A tryptophan on a short helix, close to an arginine and a methionine-bearing loop, was the most distinctive residue of this site. The target was a TetR/AcrR family transcriptional regulator C-terminal domain-containing protein from Actinomycetes, and its partner was a 64-residue helical minibinder. Structures and effects on binding were all computed, reflecting how a prediction model judged the interface, and none was measured.

Target sequence: MAGGWRPRLEVWARACWEEYRRRPWMVAATGMRRQLMGPRQLAWLDSAFAALSDTGLAYAQQHAAFLLLVGHVRGLAQQLVDDDEEGREEWNRLTADVWARHGDRFPALTAAIAGGAFAPRAGDPLDFGLERILDGVAAQIERG

Starting binder: MVLERMEALYASTDSEVTAEDAQDLIDDYEDFMEAQGGEPNPIIEEYFRKKLDILLDYVRKAAR

Here is the predicted structure of the unmutated complex.
Amino acid sequence: MAGGWRPRLEVWARACWEEYRRRPWMVAATGMRRQLMGPRQLAWLDSAFAALSDTGLAYAQQHAAFLLLVGHVRGLAQQLVDDDEEGREEWNRLTADVWARHGDRFPALTAAIAGGAFAPRAGDPLDFGLERILDGVAAQIERG
Amino acid sequence: MVLERMEALYASTDSEVTAEDAQDLIDDYEDFMEAQGGEPNPIIEEYFRKKLDILLDYVRKAAR
Repeated sequence: MAGGWRPRLEVWARACWEEYRRRPWMVAATGMRRQLMGPRQLAWLDSAFAALSDTGLAYAQQHAAFLLLVGHVRGLAQQLVDDDEEGREEWNRLTADVWARHGDRFPALTAAIAGGAFAPRAGDPLDFGLERILDGVAAQIERG
Repeated sequence: MVLERMEALYASTDSEVTAEDAQDLIDDYEDFMEAQGGEPNPIIEEYFRKKLDILLDYVRKAAR
């Protein structure tokens, strides 16, 4: 059963990501201060624990892994919700003013921009963080 | 009650996506109610009222 947890957790995280992409309003709806857990929500949480149940991870570590995955997915999904054109234009203008006046003070950022850090990229934005999180979970399971 | 509001959204929208979202809220609400024996609960009512308000805000922004 040793290799089964990773594909299962990957499918679980990608399903989460797809649901938020289709329904961006759910980022706010699932971020409410007092989340209630009904039957559907409990089933979804249970499937996440089932994926890690045979790995030897402590339950607190299993929960922490889910928090990392959900946090990554929600962070990406929030960018879809924050597409406020008026606010983005003002933010871009203010940032450009700071850059024009003080860019010499930020050499790492300047190098990153020149190196394409903010250029459009092919591929799913979920992938890098997902693989890094799952690599870390795998390493923790090996220490077990 | 929040159920009537969710049903009103379902009935009044011409967006298939919004109708699906409204139906999902109704189904989830009914699952909560069934799990609690079917009696109205102010905590559940407020919870779904807040979720519906979030959906309605999103629908209004998408219409602009």

At the outset, binder helix 2 presented aspartates to target Arg23 and Arg40, while helix 3 lay along target Trp25, Met32 and Leu36. Each step made several replacements in the template, the best binder so far, so their individual effects could only be inferred.

The first step put lysine in place of Asp21, tyrosine in place of Asp28, asparagine in place of Tyr47 and leucine in place of Lys50. Predicted binding was much weaker, and no reliable complex emerged. Asp21 had formed a salt bridge with target Arg23 and a hydrogen bond with Trp25; lysine may have turned that attraction into repulsion.

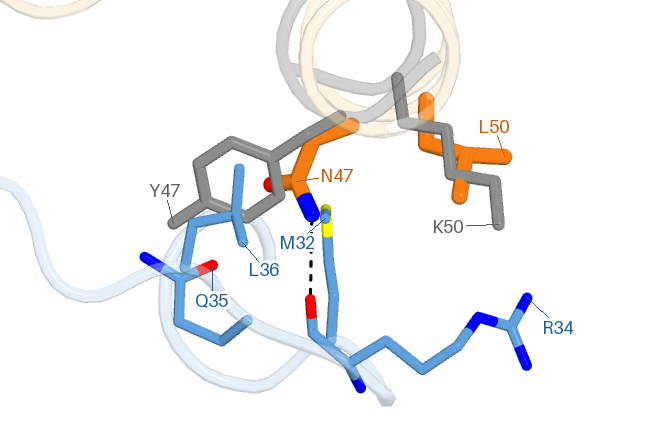
Asparagine in place of Tyr47 and leucine in place of Lys50 near target Met32 and Leu36, with old side chains gray, new ones orange and target residues blue. The close-ups each come from a single predicted structure, whose polar contacts are dashed; a bond that most other predictions lack is treated as absent in the text.

With methionine in place of Asp21 and Leu55, tyrosine in place of Asp24 and leucine in place of Asp28, the design was predicted to bind worse. Met21, Tyr24 and Met55 all rested on target Trp25, but the salt bridges to Arg23 and Asp28's hydrogen bond to Gln41 vanished. Nonpolar packing apparently could not repay those polar losses.

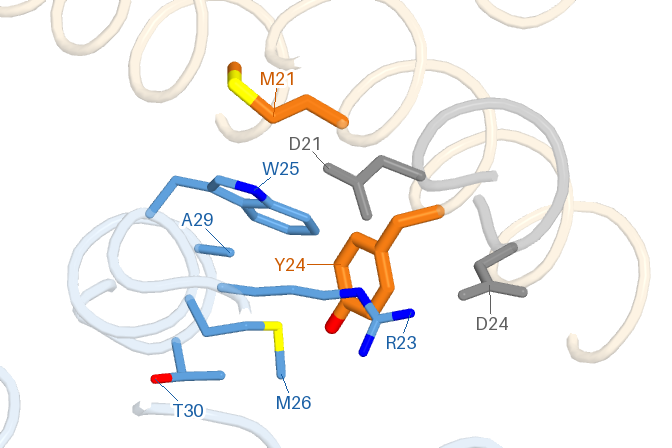
Tyrosine in place of Asp24 and methionine in place of Asp21, near target Arg23, Trp25 and Met26.

Arginine in place of Glu20, leucine in place of Asp31, threonine in place of Ile43 and alanine in place of Lys51 made predicted binding much weaker. The binder's placement became uncertain. Arg20 may have been repelled by target Arg23, and the smaller residues 43 and 51 offered less cover for target Leu36 and Met32.

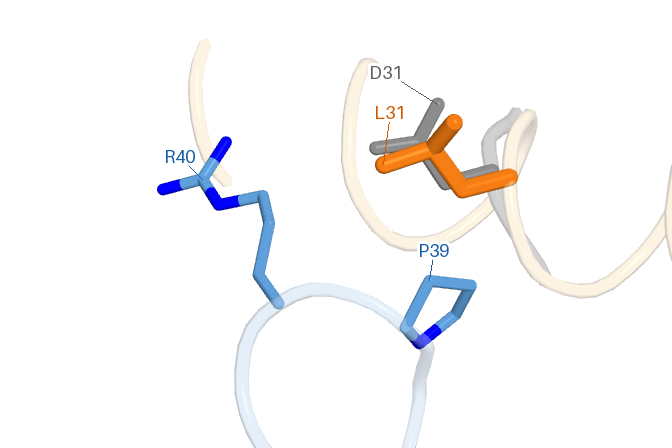
Leucine in place of Asp31, beside target Pro39 and Arg40.

The next step put asparagine in place of Asp24, Gln36 and Tyr47, and isoleucine in place of Asp31. Predicted binding was stronger, and this became the template. Asn24 left target Arg23 for a backbone-mediated hydrogen bond with Arg40, whose salt bridge passed from binder Asp27 and Ile31's predecessor to Asp28. Ile31 kept the contact with target Pro39, and binder Asn36 had no lasting partner.

On helix 3, Asn47 gave up tyrosine's contact with target Met32 but hydrogen-bonded to the backbone of Arg34 as well as Leu36. A compact amide suits a loop with exposed peptide groups, although the same replacement had not rescued the first step.

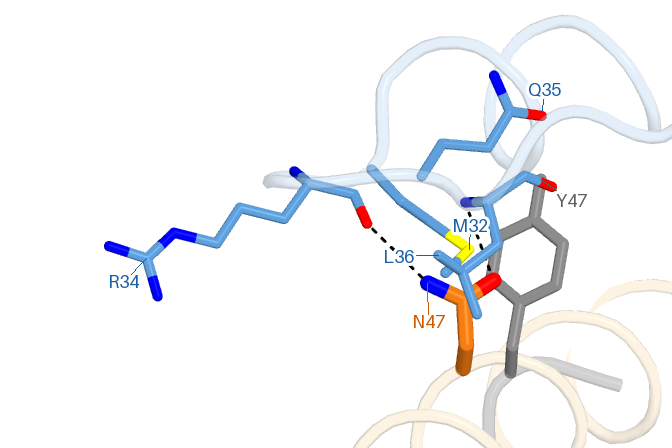
Asparagine in place of Tyr47, beside target Met32, Arg34, Gln35 and Leu36.

Phenylalanine in place of Val17, glutamine in place of Asp28, arginine in place of Lys50 and glutamate in place of Lys51 gave a design predicted to bind much worse. Neutral Gln28 lost the salt bridge to target Arg40, and Asn24 let go of that arginine too. Glu51 hydrogen-bonded to target Gln35 but lost lysine's bond to the Leu36 backbone.

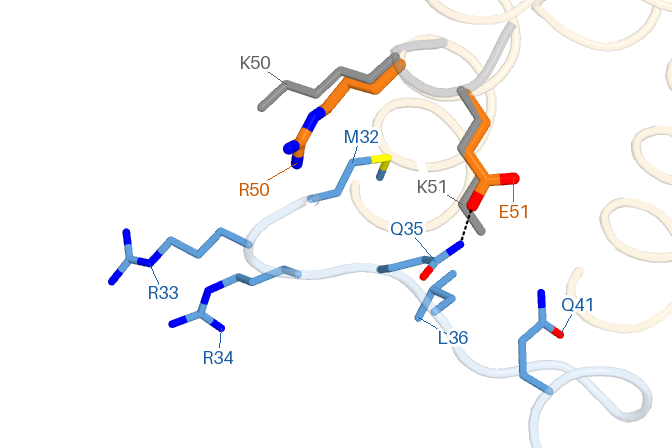
Glutamate in place of Lys51 and arginine in place of Lys50, near target Met32, Gln35 and Leu36.

Aspartate in place of Val17, glutamine in place of Asp21 and Asp28, and tryptophan in place of Lys50 left predicted binding much weaker, with no dependable arrangement. The glutamines removed charges that had paired with target Arg23 and Arg40, a plausible cause.

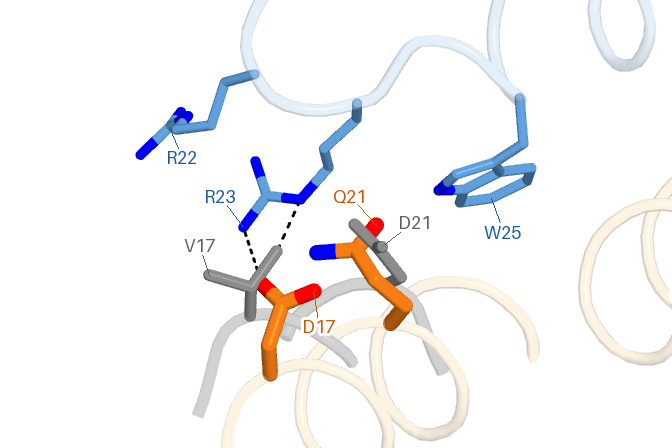
Glutamine in place of Asp21 and aspartate in place of Val17, near target Arg22, Arg23 and Trp25.

With serine in place of Leu25, tyrosine in place of Phe32, leucine in place of Ile44 and methionine in place of Ile54, predicted binding was essentially unchanged, and the template stayed. Binder positions 25 and 54 lost touch with target Trp25, while Tyr32 added a hydrogen bond to the Met37 backbone and binder Phe48 reached Leu36. Gains and losses may have cancelled.

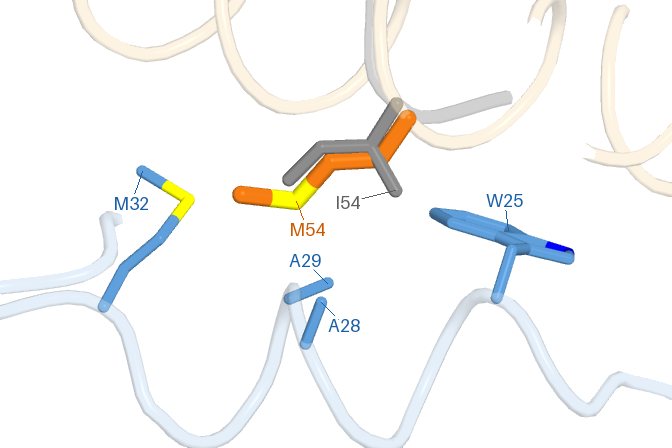
Methionine in place of Ile54, among target Trp25, Ala28, Ala29 and Met32.

Leucine in place of Met6, phenylalanine in place of Ile43 and arginine in place of Lys61 made predicted binding stronger, and all were carried forward. Ile43 had only grazed target Leu36, whereas the larger ring settled against it, joined by Phe48 on the same helix. Fuller burial of that leucine seemed the likeliest explanation, since Leu6, on helix 1, made no steady contact and Arg61 merely brushed target Val81.

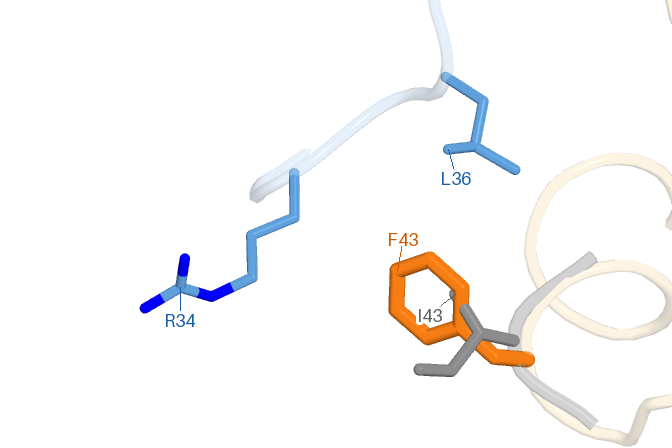
Phenylalanine in place of Ile43, beside target Arg34 and Leu36.

Threonine in place of Glu20, methionine in place of Leu25, tyrosine in place of Asp28 and phenylalanine in place of Lys51 followed. The design was predicted to bind much worse and could not be placed confidently. In the template, Glu20 and Asp28 had paired with target Arg23 and Arg40, and Lys51 had hydrogen-bonded to Gln35 and the Leu36 backbone, which a phenyl ring cannot do.

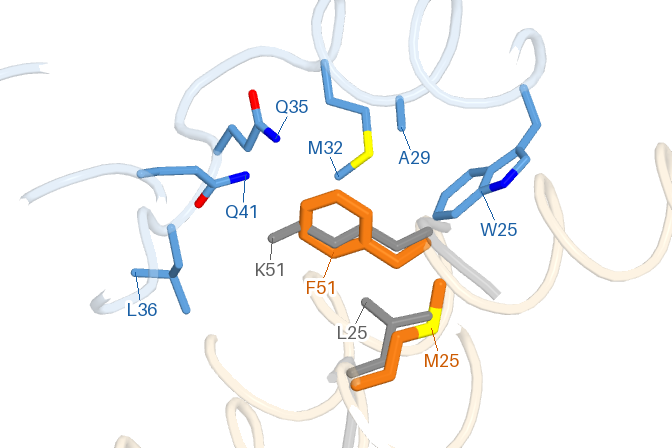
Phenylalanine in place of Lys51 and methionine in place of Leu25, near target Trp25, Met32 and Gln35.

Aspartate in place of Asn24 and Asn47, with glutamate in place of Lys50, made predicted binding much weaker. Asp24 bridged target Arg23 and Arg40, yet Asp47 lost the bond to the Arg34 backbone, perhaps because a carboxylate cannot donate hydrogen bonds as an amide does. Phe48 also left target Leu36. Added salt bridges were evidently not enough.

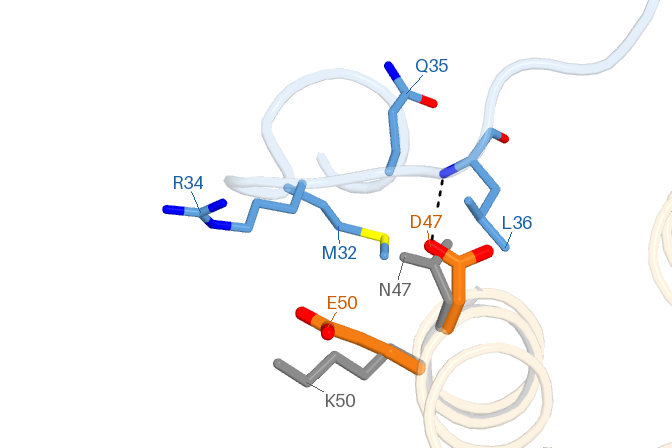
Aspartate in place of Asn47 and glutamate in place of Lys50, near target Met32, Arg34 and Leu36.

The design with alanine in place of Asn24, glutamate in place of Asp28, methionine in place of Phe32 and phenylalanine in place of Tyr58 was predicted to bind much worse. Positions 24 and 28 both released target Arg40, although glutamate kept the charge, suggesting that side-chain length mattered. Binder Met32 only skimmed target Leu36 and Met37, while Phe58 preserved the packing on Pro24 and Trp25.

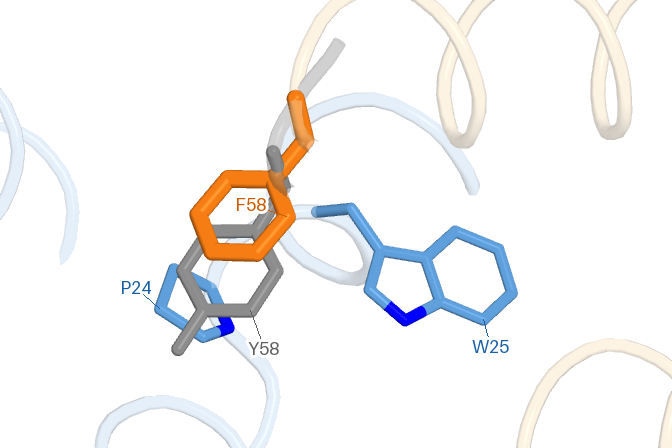
Phenylalanine in place of Tyr58, beside target Pro24 and Trp25.

Glutamate in place of Asp21, arginine in place of Asp28, leucine in place of Phe43 and phenylalanine in place of Lys51 gave much weaker predicted binding and no trustworthy complex. Arg28 put a positive charge where aspartate had met target Arg40, and Phe51 again removed the lysine's capacity for hydrogen bonding.

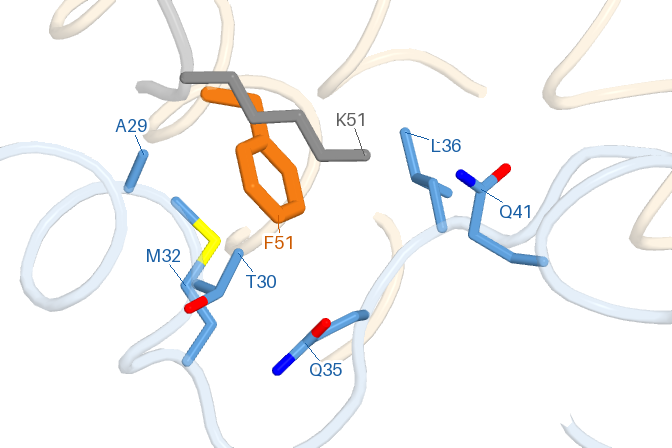
Phenylalanine in place of Lys51, near target Met32, Gln35 and Leu36.

With methionine in place of Ile31, valine in place of Ile44, tryptophan in place of Asn47 and glutamate in place of Arg61, predicted binding was much weaker. Trp47 reached target Met32 but forfeited the backbone bonds to Arg34 and Leu36. Both Phe43 and Phe48 came away from target Leu36, as though the bulky indole had displaced them.

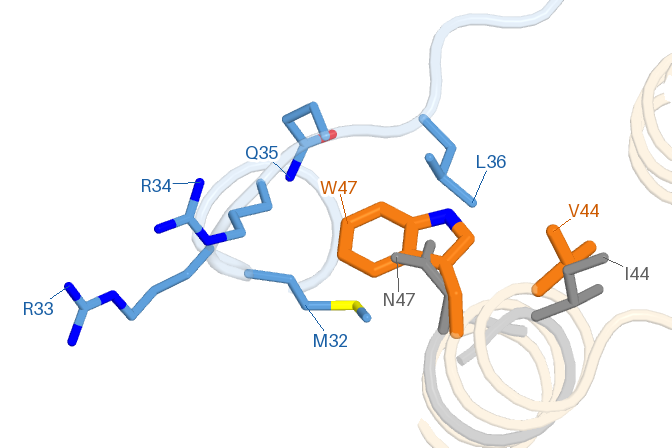
Tryptophan in place of Asn47 and valine in place of Ile44, near target Met32, Arg34 and Leu36.

Arginine in place of Glu20, threonine in place of Asn47, methionine in place of Lys51 and glutamine in place of Tyr58 yielded a design predicted to bind much worse. A salt bridge to target Arg23 became a meeting of like charges. Thr47 and Met51 kept some packing but no hydrogen bonds to the target loop, and Gln58 gained a bond to the Trp25 backbone while abandoning Pro24.

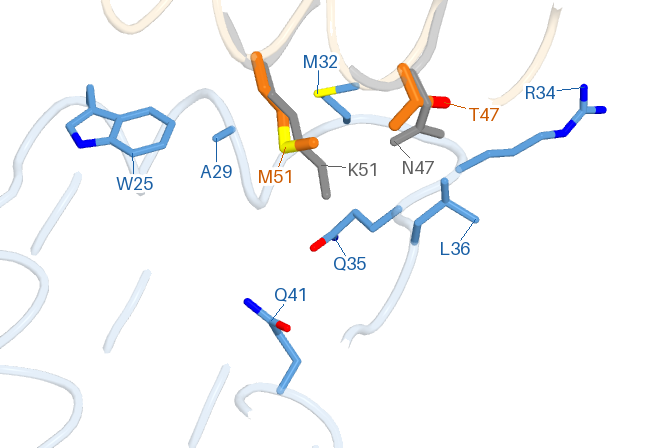
Methionine in place of Lys51 and threonine in place of Asn47, near target Met32, Arg34 and Leu36.

Another step put tryptophan in place of Val17, methionine in place of Leu25, phenylalanine in place of Lys50 and leucine in place of Lys51. Predicted binding was much weaker. Trp17 and Phe50 extended their packing to target Arg22 and Ala29, respectively, but Leu51 lost both Met32 and the loop hydrogen bonds. The lysine had probably served through its nonpolar stem as well as its charged tip.

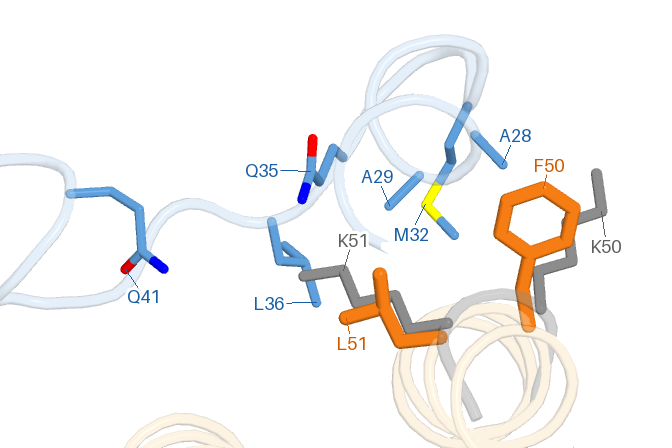
Leucine in place of Lys51 and phenylalanine in place of Lys50, near target Ala29, Met32 and Gln35.

Given glutamine in place of Asp21 and Lys50, and tryptophan in place of Tyr58, the design was predicted to bind much worse. Gln50 and Trp58 retained their predecessors' packing. Gln21 still touched target Trp25 but lost its hydrogen bond and the Arg23 salt bridge, making it the leading suspect.

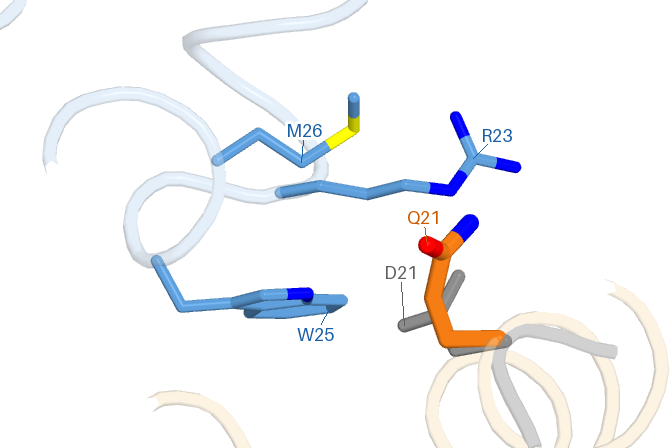
Glutamine in place of Asp21, beside target Arg23, Trp25 and Met26.

Alanine in place of Asn24, serine in place of Asp28, arginine in place of Lys50 and methionine in place of Arg61 made predicted binding much weaker. Contacts at positions 50 and 61 were unchanged, but target Arg40 lost its polar bonds to positions 24 and 28, which probably accounted for the decline.

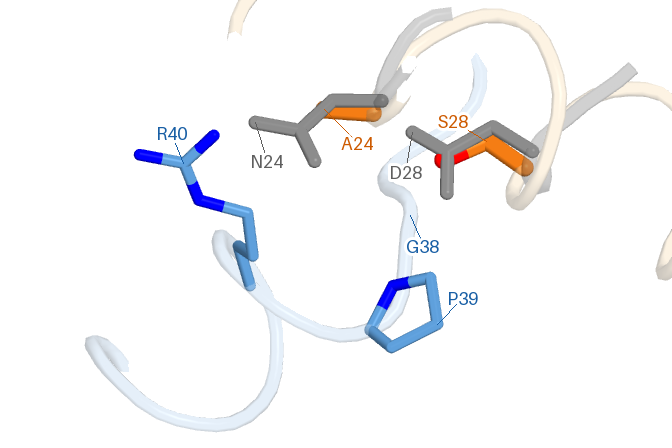
Serine in place of Asp28 and alanine in place of Asn24, near target Gly38, Pro39 and Arg40.

Arginine in place of Glu7, glutamine in place of Val17 and Arg64, and leucine in place of Val59 gave a design predicted to bind better, and it became the template. Gln17, on helix 2, kept valine's contact with target Arg23 and added a hydrogen bond to the Arg22 backbone. The other replacements had no steady target contact, though indirect effects remained possible.

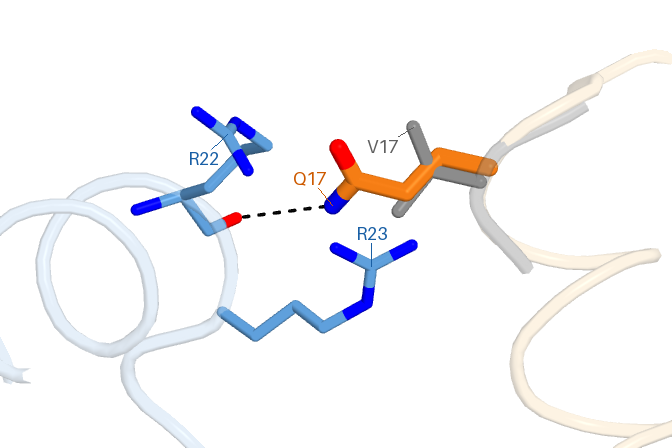
Glutamine in place of Val17, beside target Arg22 and Arg23.

This was the best design overall, with a confidently modelled interface and far stronger predicted binding than the start.

Final binder: MVLERLRALYASTDSEQTAEDAQNLIDDYEIFMEANGGEPNPFIEENFRKKLDILLDYLRRAAQ

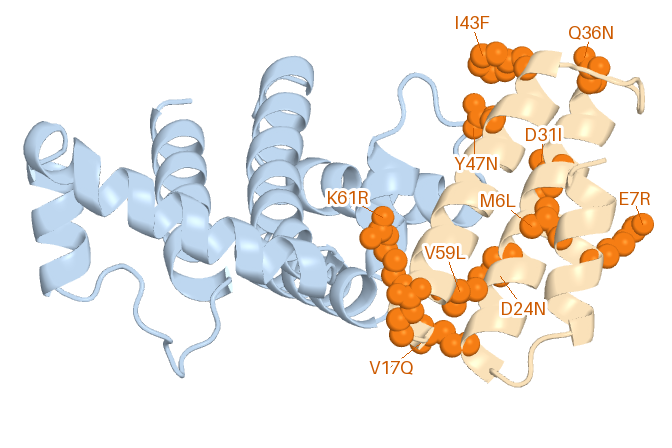
The final complex, with the target pale blue, the binder pale orange and side chains that differ from the start as orange spheres.

Along binder helix 2, the predictions favored acids at positions 20 and 21 for target Arg23, with Asp21 also bonding to Trp25, and amides at 17 and 24 for the Arg22 backbone and Arg40. They also favored keeping Asp28, although its salt bridge was not among the final contacts. Along helix 3, they favored Asn47 and Lys51 for hydrogen bonds to the target's Arg34–Leu36 loop.

The preferred nonpolar surfaces were Phe32, Phe43 and Phe48 around target Leu36, Ile31 on Pro39, the stems of Lys50 and Lys51 on Met32, and Leu25, Ile54, Leu55 and Tyr58 around Trp25. Because replacements came in groups, each preference remained an inference. The predictions argued against positive charges facing the target's arginines, bulk at position 47, and trading the polar contacts at 21, 24, 28, 47 or 51 for nonpolar packing.